User: The target is thioredoxin.

Target sequence: MGATARNIVCAHCQAVNRVPGDRDPKQGKCGRCGKPLFEGHPFATGGAAFDKQIDRSDVPVVVDFWADWCGPCKMMAPAYEQVALELEPNFRFLKVDTEAEQALAARYNIRSIPTLMVFRHGAVLAQRAGALDRNSLRAWLTQIPVG

Starting binder sequence: DEEDEELFRRMKQAPRREEFLRLAKELFRRAMGRGMTEEEFIEMMSRRFGFGDDRFLRALLREILRD

Predicted structure:
Amino acid sequence: MGATARNIVCAHCQAVNRVPGDRDPKQGKCGRCGKPLFEGHPFATGGAAFDKQIDRSDVPVVVDFWADWCGPCKMMAPAYEQVALELEPNFRFLKVDTEAEQALAARYNIRSIPTLMVFRHGAVLAQRAGALDRNSLRAWLTQIPVG
Amino acid sequence: DEEDEELFRRMKQAPRREEFLRLAKELFRRAMGRGMTEEEFIEMMSRRFGFGDDRFLRALLREILRD
Repeated sequence: MGATARNIVCAHCQAVNRVPGDRDPKQGKCGRCGKPLFEGHPFATGGAAFDKQIDRSDVPVVVDFWADWCGPCKMMAPAYEQVALELEPNFRFLKVDTEAEQALAARYNIRSIPTLMVFRHGAVLAQRAGALDRNSLRAWLTQIPVG
Repeated sequence: DEEDEELFRRMKQAPRREEFLRLAKELFRRAMGRGMTEEEFIEMMSRRFGFGDDRFLRALLREILRD
């Protein structure tokens, strides 16, 4: 008897994939596009793709809201990449360029950047403004009750 | 110019878009006062911040030029 099956939204084509609980999601490929469901790095997102990831994923979703002009955002980026490699498939890691996605940033009241938000089933579980190093980011994420 | 360098330092650390834009507008005003062209300003910004996309810089300039 395996764990409960999970819906995983493909980061490439946004298809919803049902992964049985006894399968390792890291070994899975998207049934629509054939690409790996998890590749060990964050994906850029926005618009309808963001909405689908947030609403349809059974995996908690971490989002880094950033911009090119933001020095601390760029300093945090390597840590974010490394934590994504370490913690997938327990989380989906996404990044949103707030200059390209100004409406999305406004919807979530992103006042300062970088800002990290964690979603599950459309609800915000946690958020934090300000850059974190790798150890702090990992600790913060592993302490969030994701159920 | 040491005032320009201070503006760049502050811009790199700005956590809010409004603050970044305010500093960018001041830098632009100073650059225009020295006779720099808009294209030269874009090139300087690209070099100093390492922006990956000219499109973003041109959109930024349009915002700077708004009243």

All structures and mutation effects here are inferred from computer predictions rather than measured.

What does P15E do to the binder?

Expert: Pro15, in a loop, forms a backbone-to-backbone hydrogen bond with target Ile113. The predicted effect is positive, and this candidate becomes the parent. Glu15 keeps the same bond, so the contacts don't explain the gain; removing proline's rigid ring may let the loop settle better.

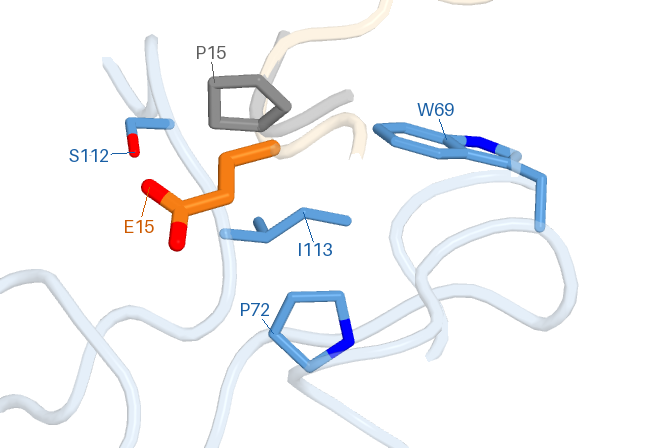
P15E beside target Ser112 and Ile113, with the old side chain gray, the new one orange and target residues blue. Only one of the repeated predictions is pictured each time, with dashes for its possible hydrogen bonds; the text follows the consensus of the predictions, so the two can differ.

User: What about E15T, M45L and G52K together?

Expert: Glu15 makes that backbone bond, while Met45 in helix 3 and Gly52 in a loop have no steady target contact. The candidate ranks higher and is the new parent. Thr15 retains the bond and adds one to target Ser112, plausibly through its hydroxyl. Leu45 and Lys52 make no lasting contact, but no mutation can be credited alone.

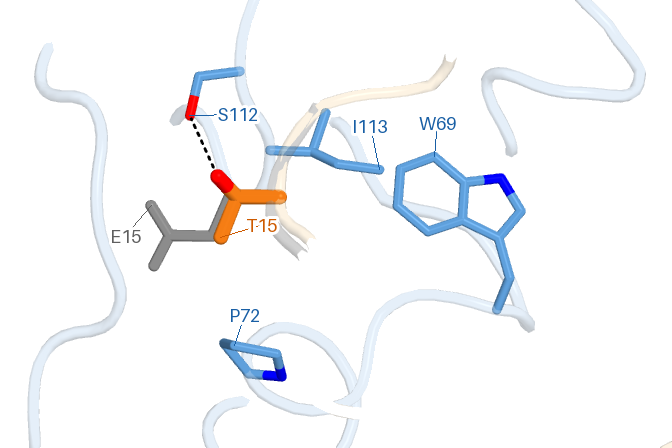
E15T with target Trp69, Ser112 and Ile113.

User: And A14I, R16Q and E63K?

Expert: In the binder's first loop, Ala14 packs against target Trp69, and Arg16 against target Arg111 and Ser112. Glu63, in helix 4, lies near the target's similarly charged Glu99. This is a poorer predicted binder, so the parent stays. Ile14 only grazes Trp69, Gln16 keeps just Ser112, and Lys63 has no steady contact. Lost packing may outweigh any relief from charge repulsion.

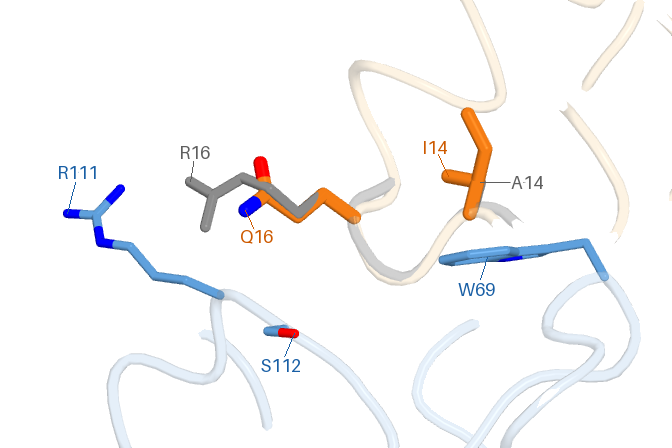
R16Q and A14I near target Trp69, Arg111 and Ser112.

User: Does E2P matter?

Expert: Glu2, at the start of helix 1, has no steady target contact. The ranking is essentially unchanged, and the mutation is not kept. Pro2 also stays clear, and a helix's first turn generally tolerates proline.

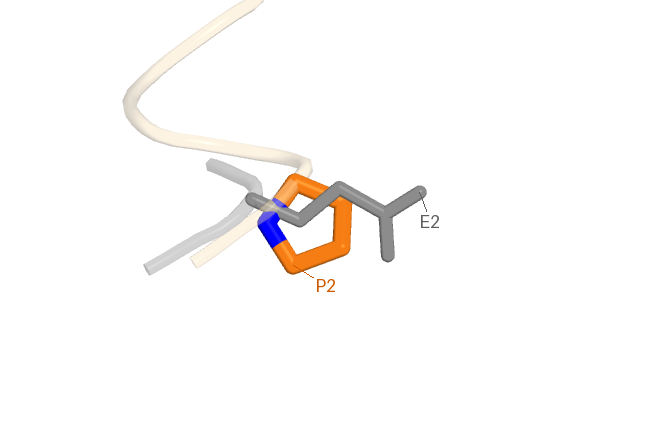
E2P, with no target residue close enough to draw.

User: How do Q13W, F20L and F49L fare?

Expert: Gln13 in helix 1 brushes target Pro72, Phe20 in helix 2 rests on target Trp69, and Phe49 in helix 3 makes a backbone hydrogen bond to target Lys74. The set is expected to help and is carried forward. Trp13 spreads over target Gly71, Pro72 and Met75, Leu20 still meets Trp69, and Leu49 hardly reaches Lys74. Covering that nonpolar patch could contribute, though the mutations' shares are unknown.

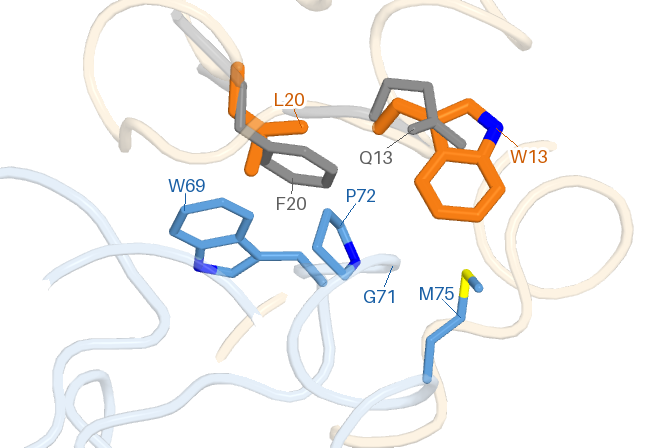
Q13W and F20L with target Trp69, Gly71, Pro72 and Met75.

User: What happens with L20F and F51I?

Expert: Leu20 and the loop residue Phe51 both lie against target Trp69. The pair gives a better predicted binder, which becomes the parent. The restored Phe20 packs on Trp69, and Ile51 contacts both Trp69 and target Asp68. Binder Gly50 gains a backbone hydrogen bond to target Lys74, and binder Asp53 settles against Asp68. A better-seated loop may offset the loss of Trp13's contact with Gly71 and Thr15's bond to Ser112.

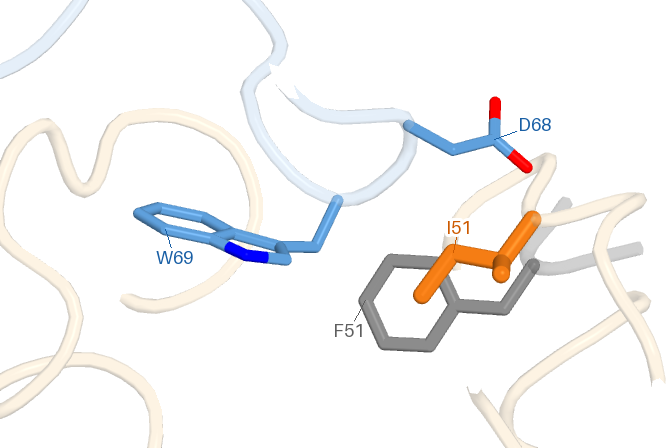
F51I beside target Asp68 and Trp69.

User: What of W13K with R16T?

Expert: Trp13 covers target Pro72 and Met75, and Arg16 leans on target Arg111 and Ser112. The predicted effect is neutral, and the parent stands. Lys13 scarcely meets Pro72, Thr16 keeps only Ser112, and binder Lys12 loses its backbone bond to target Gly71. These contacts seem dispensable here.

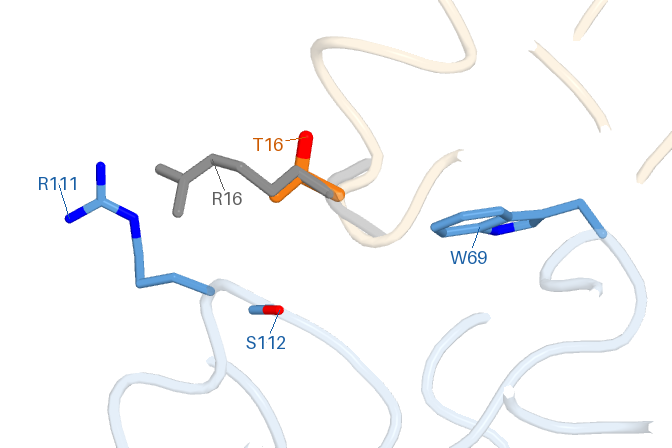
R16T near target Trp69, Arg111 and Ser112.

User: And K12R?

Expert: Lys12, in helix 1, bonds backbone to backbone with target Gly71. The candidate ranks about level with the parent, which remains. Arg12 preserves the charge and the bond, as expected for a main-chain contact.

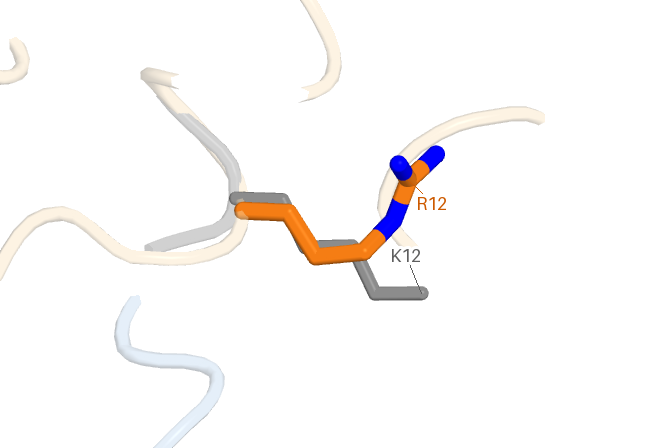
K12R, with no target residue near enough to show.

User: What does W13K do alone?

Expert: It replaces the ring lying on target Pro72 and Met75. It is expected to neither help nor hurt, and is set aside. Lys13 only skims Pro72, so tryptophan's packing appears optional in this parent, despite arriving in an improved candidate.

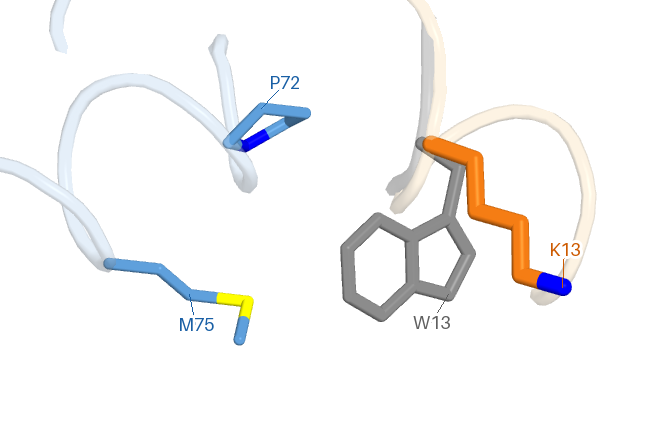
W13K with target Pro72 and Met75.

User: How about R34K?

Expert: Arg34, in helix 2, makes no lasting target contact. The ranking holds about steady, and so does the parent. Lys34 is likewise off the interface. Binder Thr15 regains its bond to target Ser112 while binder Arg16 nears the like charge of target Arg111, with no evident net effect.

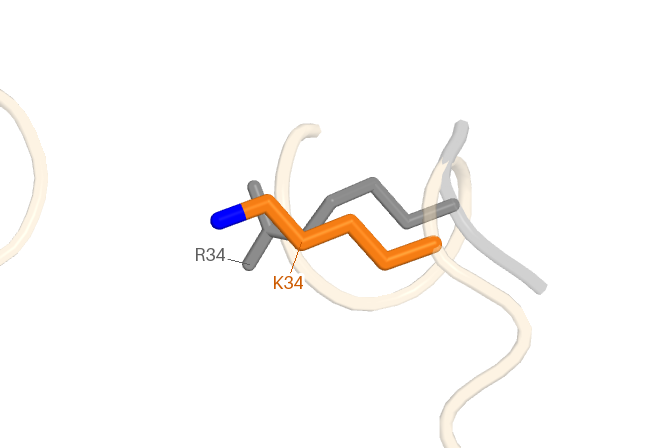
R34K, with no target residue in drawing range.

User: What follows from R16T, F28W and D53S?

Expert: Arg16 packs against target Arg111 and Ser112, and Phe28 in helix 2 has no steady target contact. Asp53, in a loop, touches target Asp68, makes a backbone hydrogen bond to it, and sits near the target's negative Asp97. The predicted effect is negative, so none is kept. Thr16 retains only Ser112, Ser53 only the backbone bond, and Trp28 stays off the target. R16T was tolerated alongside W13K, which casts suspicion on the other mutations or the combination.

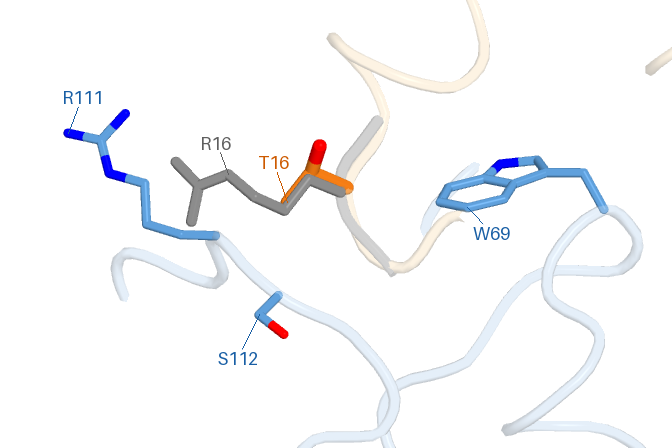
R16T with target Trp69, Arg111 and Ser112.

User: And R17Q?

Expert: Arg17, in helix 2, packs against target Trp69 and Glu99 and forms a salt bridge with Glu99. The candidate ranks far lower and is dropped. The prediction no longer places the binder reliably, so no new contacts can be described. Shorter and uncharged, glutamine cannot make the salt bridge, which likely anchors the interface.

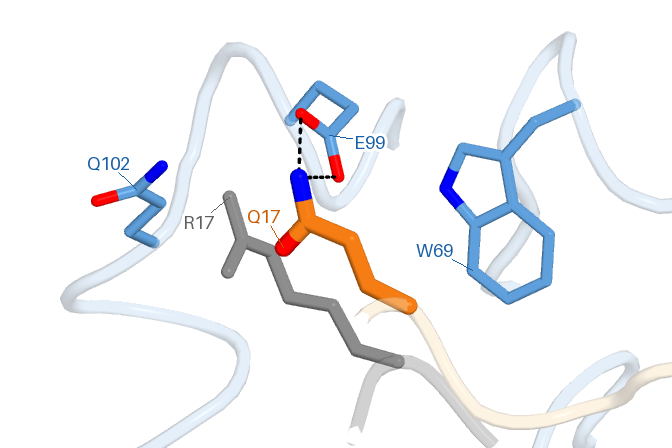
R17Q near target Trp69, Glu99 and Gln102.

User: What about R16W?

Expert: Arg16 lies along target Arg111 and Ser112. The swap is expected to hurt, and the parent stays. Trp16 touches the same residues, so the contacts leave this unexplained; a bulky, rigid ring may fit the loop less well.

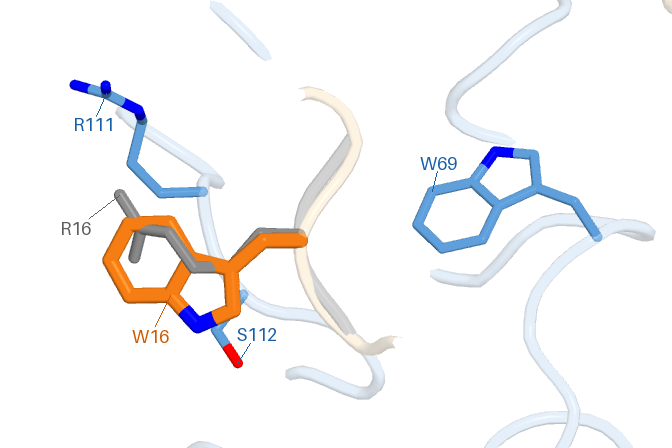
R16W beside target Arg111 and Ser112.

User: How do R16H and F20Y do together?

Expert: Arg16 meets target Arg111 and Ser112, and Phe20 meets target Trp69. This is a much poorer predicted binder and is discarded. His16 and Tyr20 keep those partners, but binder Gly50 loses its bond to target Lys74, Ile51 its packing on target Asp68, and Asp53 its bond to Asp68. Tyrosine's added hydroxyl might displace that loop, though His16 could share the blame.

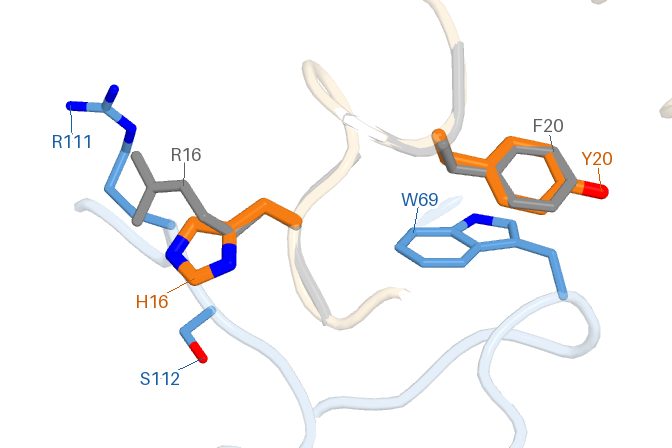
R16H and F20Y with target Trp69, Arg111 and Ser112.

User: And R16E, F20I and K52N?

Expert: Arg16 and Phe20 have those same contacts, and Lys52 now makes a backbone hydrogen bond to target Asp68. The candidate ranks lower, leaving the parent in place. Glu16 touches only target Ser112, gaining no salt bridge with Arg111. Ile20 still meets Trp69 and Asn52 keeps the bond, but binder Ile51 slips off Asp68. Altered packing may be responsible, despite a new contact between binder Arg55 and target Ala100.

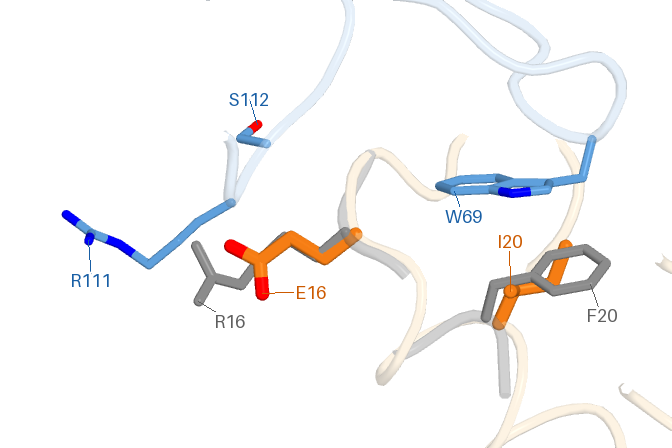
R16E and F20I near target Trp69, Arg111 and Ser112.

User: What does D53S do by itself?

Expert: Asp53 touches and hydrogen-bonds to target Asp68, close to target Asp97. The predicted effect is negligible, and the parent is retained. Ser53 keeps the backbone bond while shedding the packing and the like charge. The earlier loss with R16T and F28W therefore points toward Trp28, perhaps straining the fold, or toward the combination.

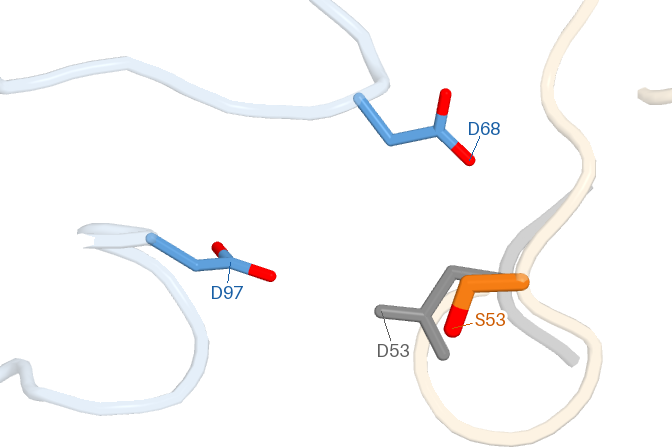
D53S with target Asp68 and Asp97.

User: What about A14G with R17M?

Expert: Ala14 lightly touches target Trp69, Cys70 and Pro72, while Arg17 packs on Trp69 and pairs with target Glu99. The predicted effect is strongly negative, and neither is kept. No dependable bound arrangement emerges. Methionine is long but uncharged, so, as with glutamine, the missing salt bridge is a likely cause, though Gly14 may also loosen the loop.

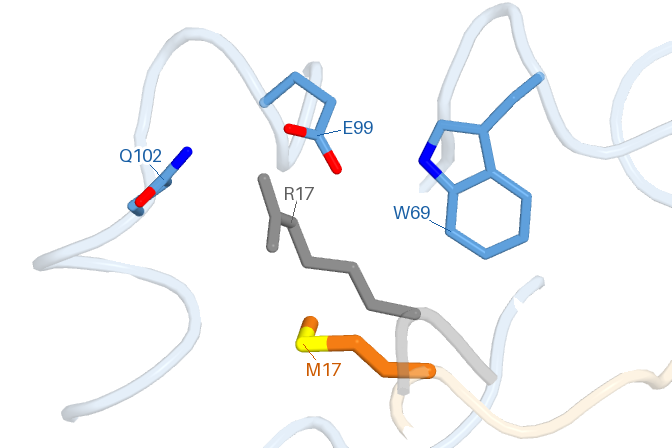
R17M laid onto the parent's pose, with target Trp69, Glu99 and Gln102.

User: And K12F with G50P?

Expert: Lys12 and Gly50 make backbone hydrogen bonds to target Gly71 and Lys74, respectively. The pair is expected to hurt and is not adopted. Both bonds survive, Phe12 adds packing on Gly71 and target Met75, and Pro50 adds packing on Lys74. However, binder Asp53 pulls away from target Asp68, possibly because proline reshapes the loop.

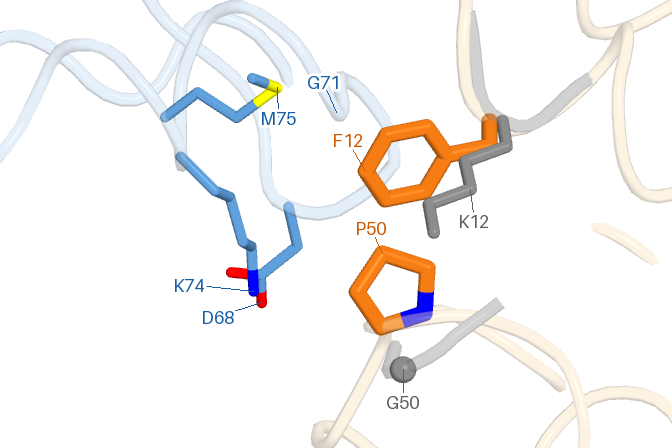
K12F and G50P with target Asp68, Gly71, Lys74 and Met75.

User: How do M11V and F56V fare?

Expert: Met11 in helix 1 grazes target Trp69, and Phe56 in helix 4 packs against Trp69 and target Glu99. The result is a poorer predicted binder, so the parent stays. Neither valine holds Trp69, though Val56 still meets Glu99. Binder Leu60 now touches Trp69, but probably cannot make up for the lost side chains.

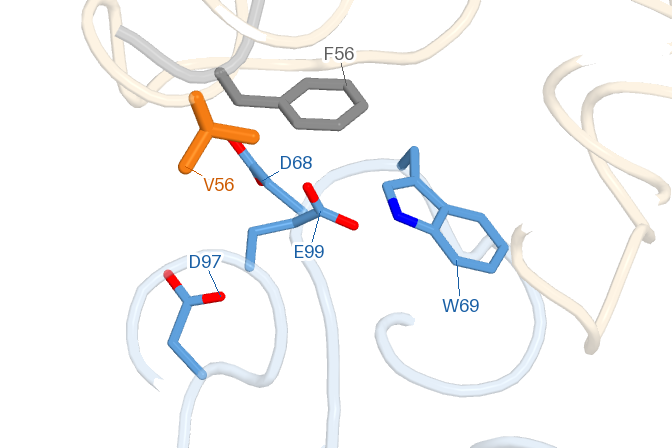
F56V near target Asp68, Trp69, Asp97 and Glu99.

User: Which design is best overall, and what does this target want?

Expert: The best is the parent formed by L20F and F51I. It differs from the start by Q13W, P15T, M45L, F49L, F51I and G52K, and ranks far higher, with a confidently predicted interface.

Final binder sequence: DEEDEELFRRMKWATRREEFLRLAKELFRRAMGRGMTEEEFIEMLSRRLGIKDDRFLRALLREILRD

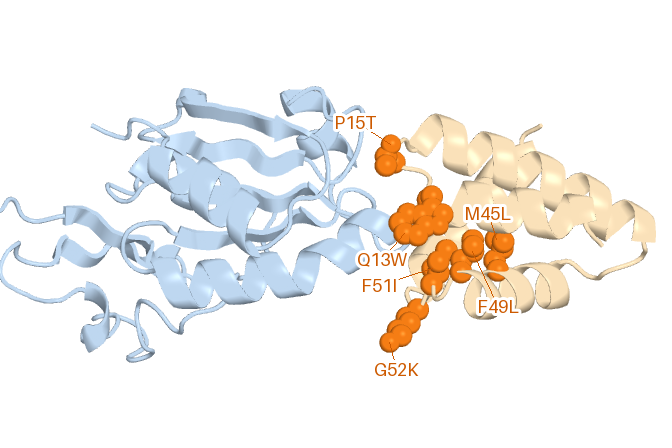
The final complex, with the target pale blue, the binder pale orange and side chains that differ from the start as orange spheres.

The predictions favor, above all, arginine at binder position 17, lying against target Trp69 and forming a salt bridge with Glu99. They also favor nonpolar side chains around Trp69, as supplied by binder Phe20, Ile51 and Phe56.

Backbone hydrogen bonds complete the modelled interface: binder Lys12 to target Gly71, Thr15 to Ile113, Gly50 to Lys74, and Lys52 and Asp53 to Asp68. These seem to need a well-placed main chain more than particular side chains. Binder positions 12, 13 and 53 tolerate arginine, lysine and serine, respectively, and no replacement improves on Arg16.

The predictions argue against removing the charge at 17 or putting proline at 15 or tryptophan at 16. Less certainly, because they come with other mutations, they disfavor tyrosine at 20, proline at 50 and a small side chain at 56.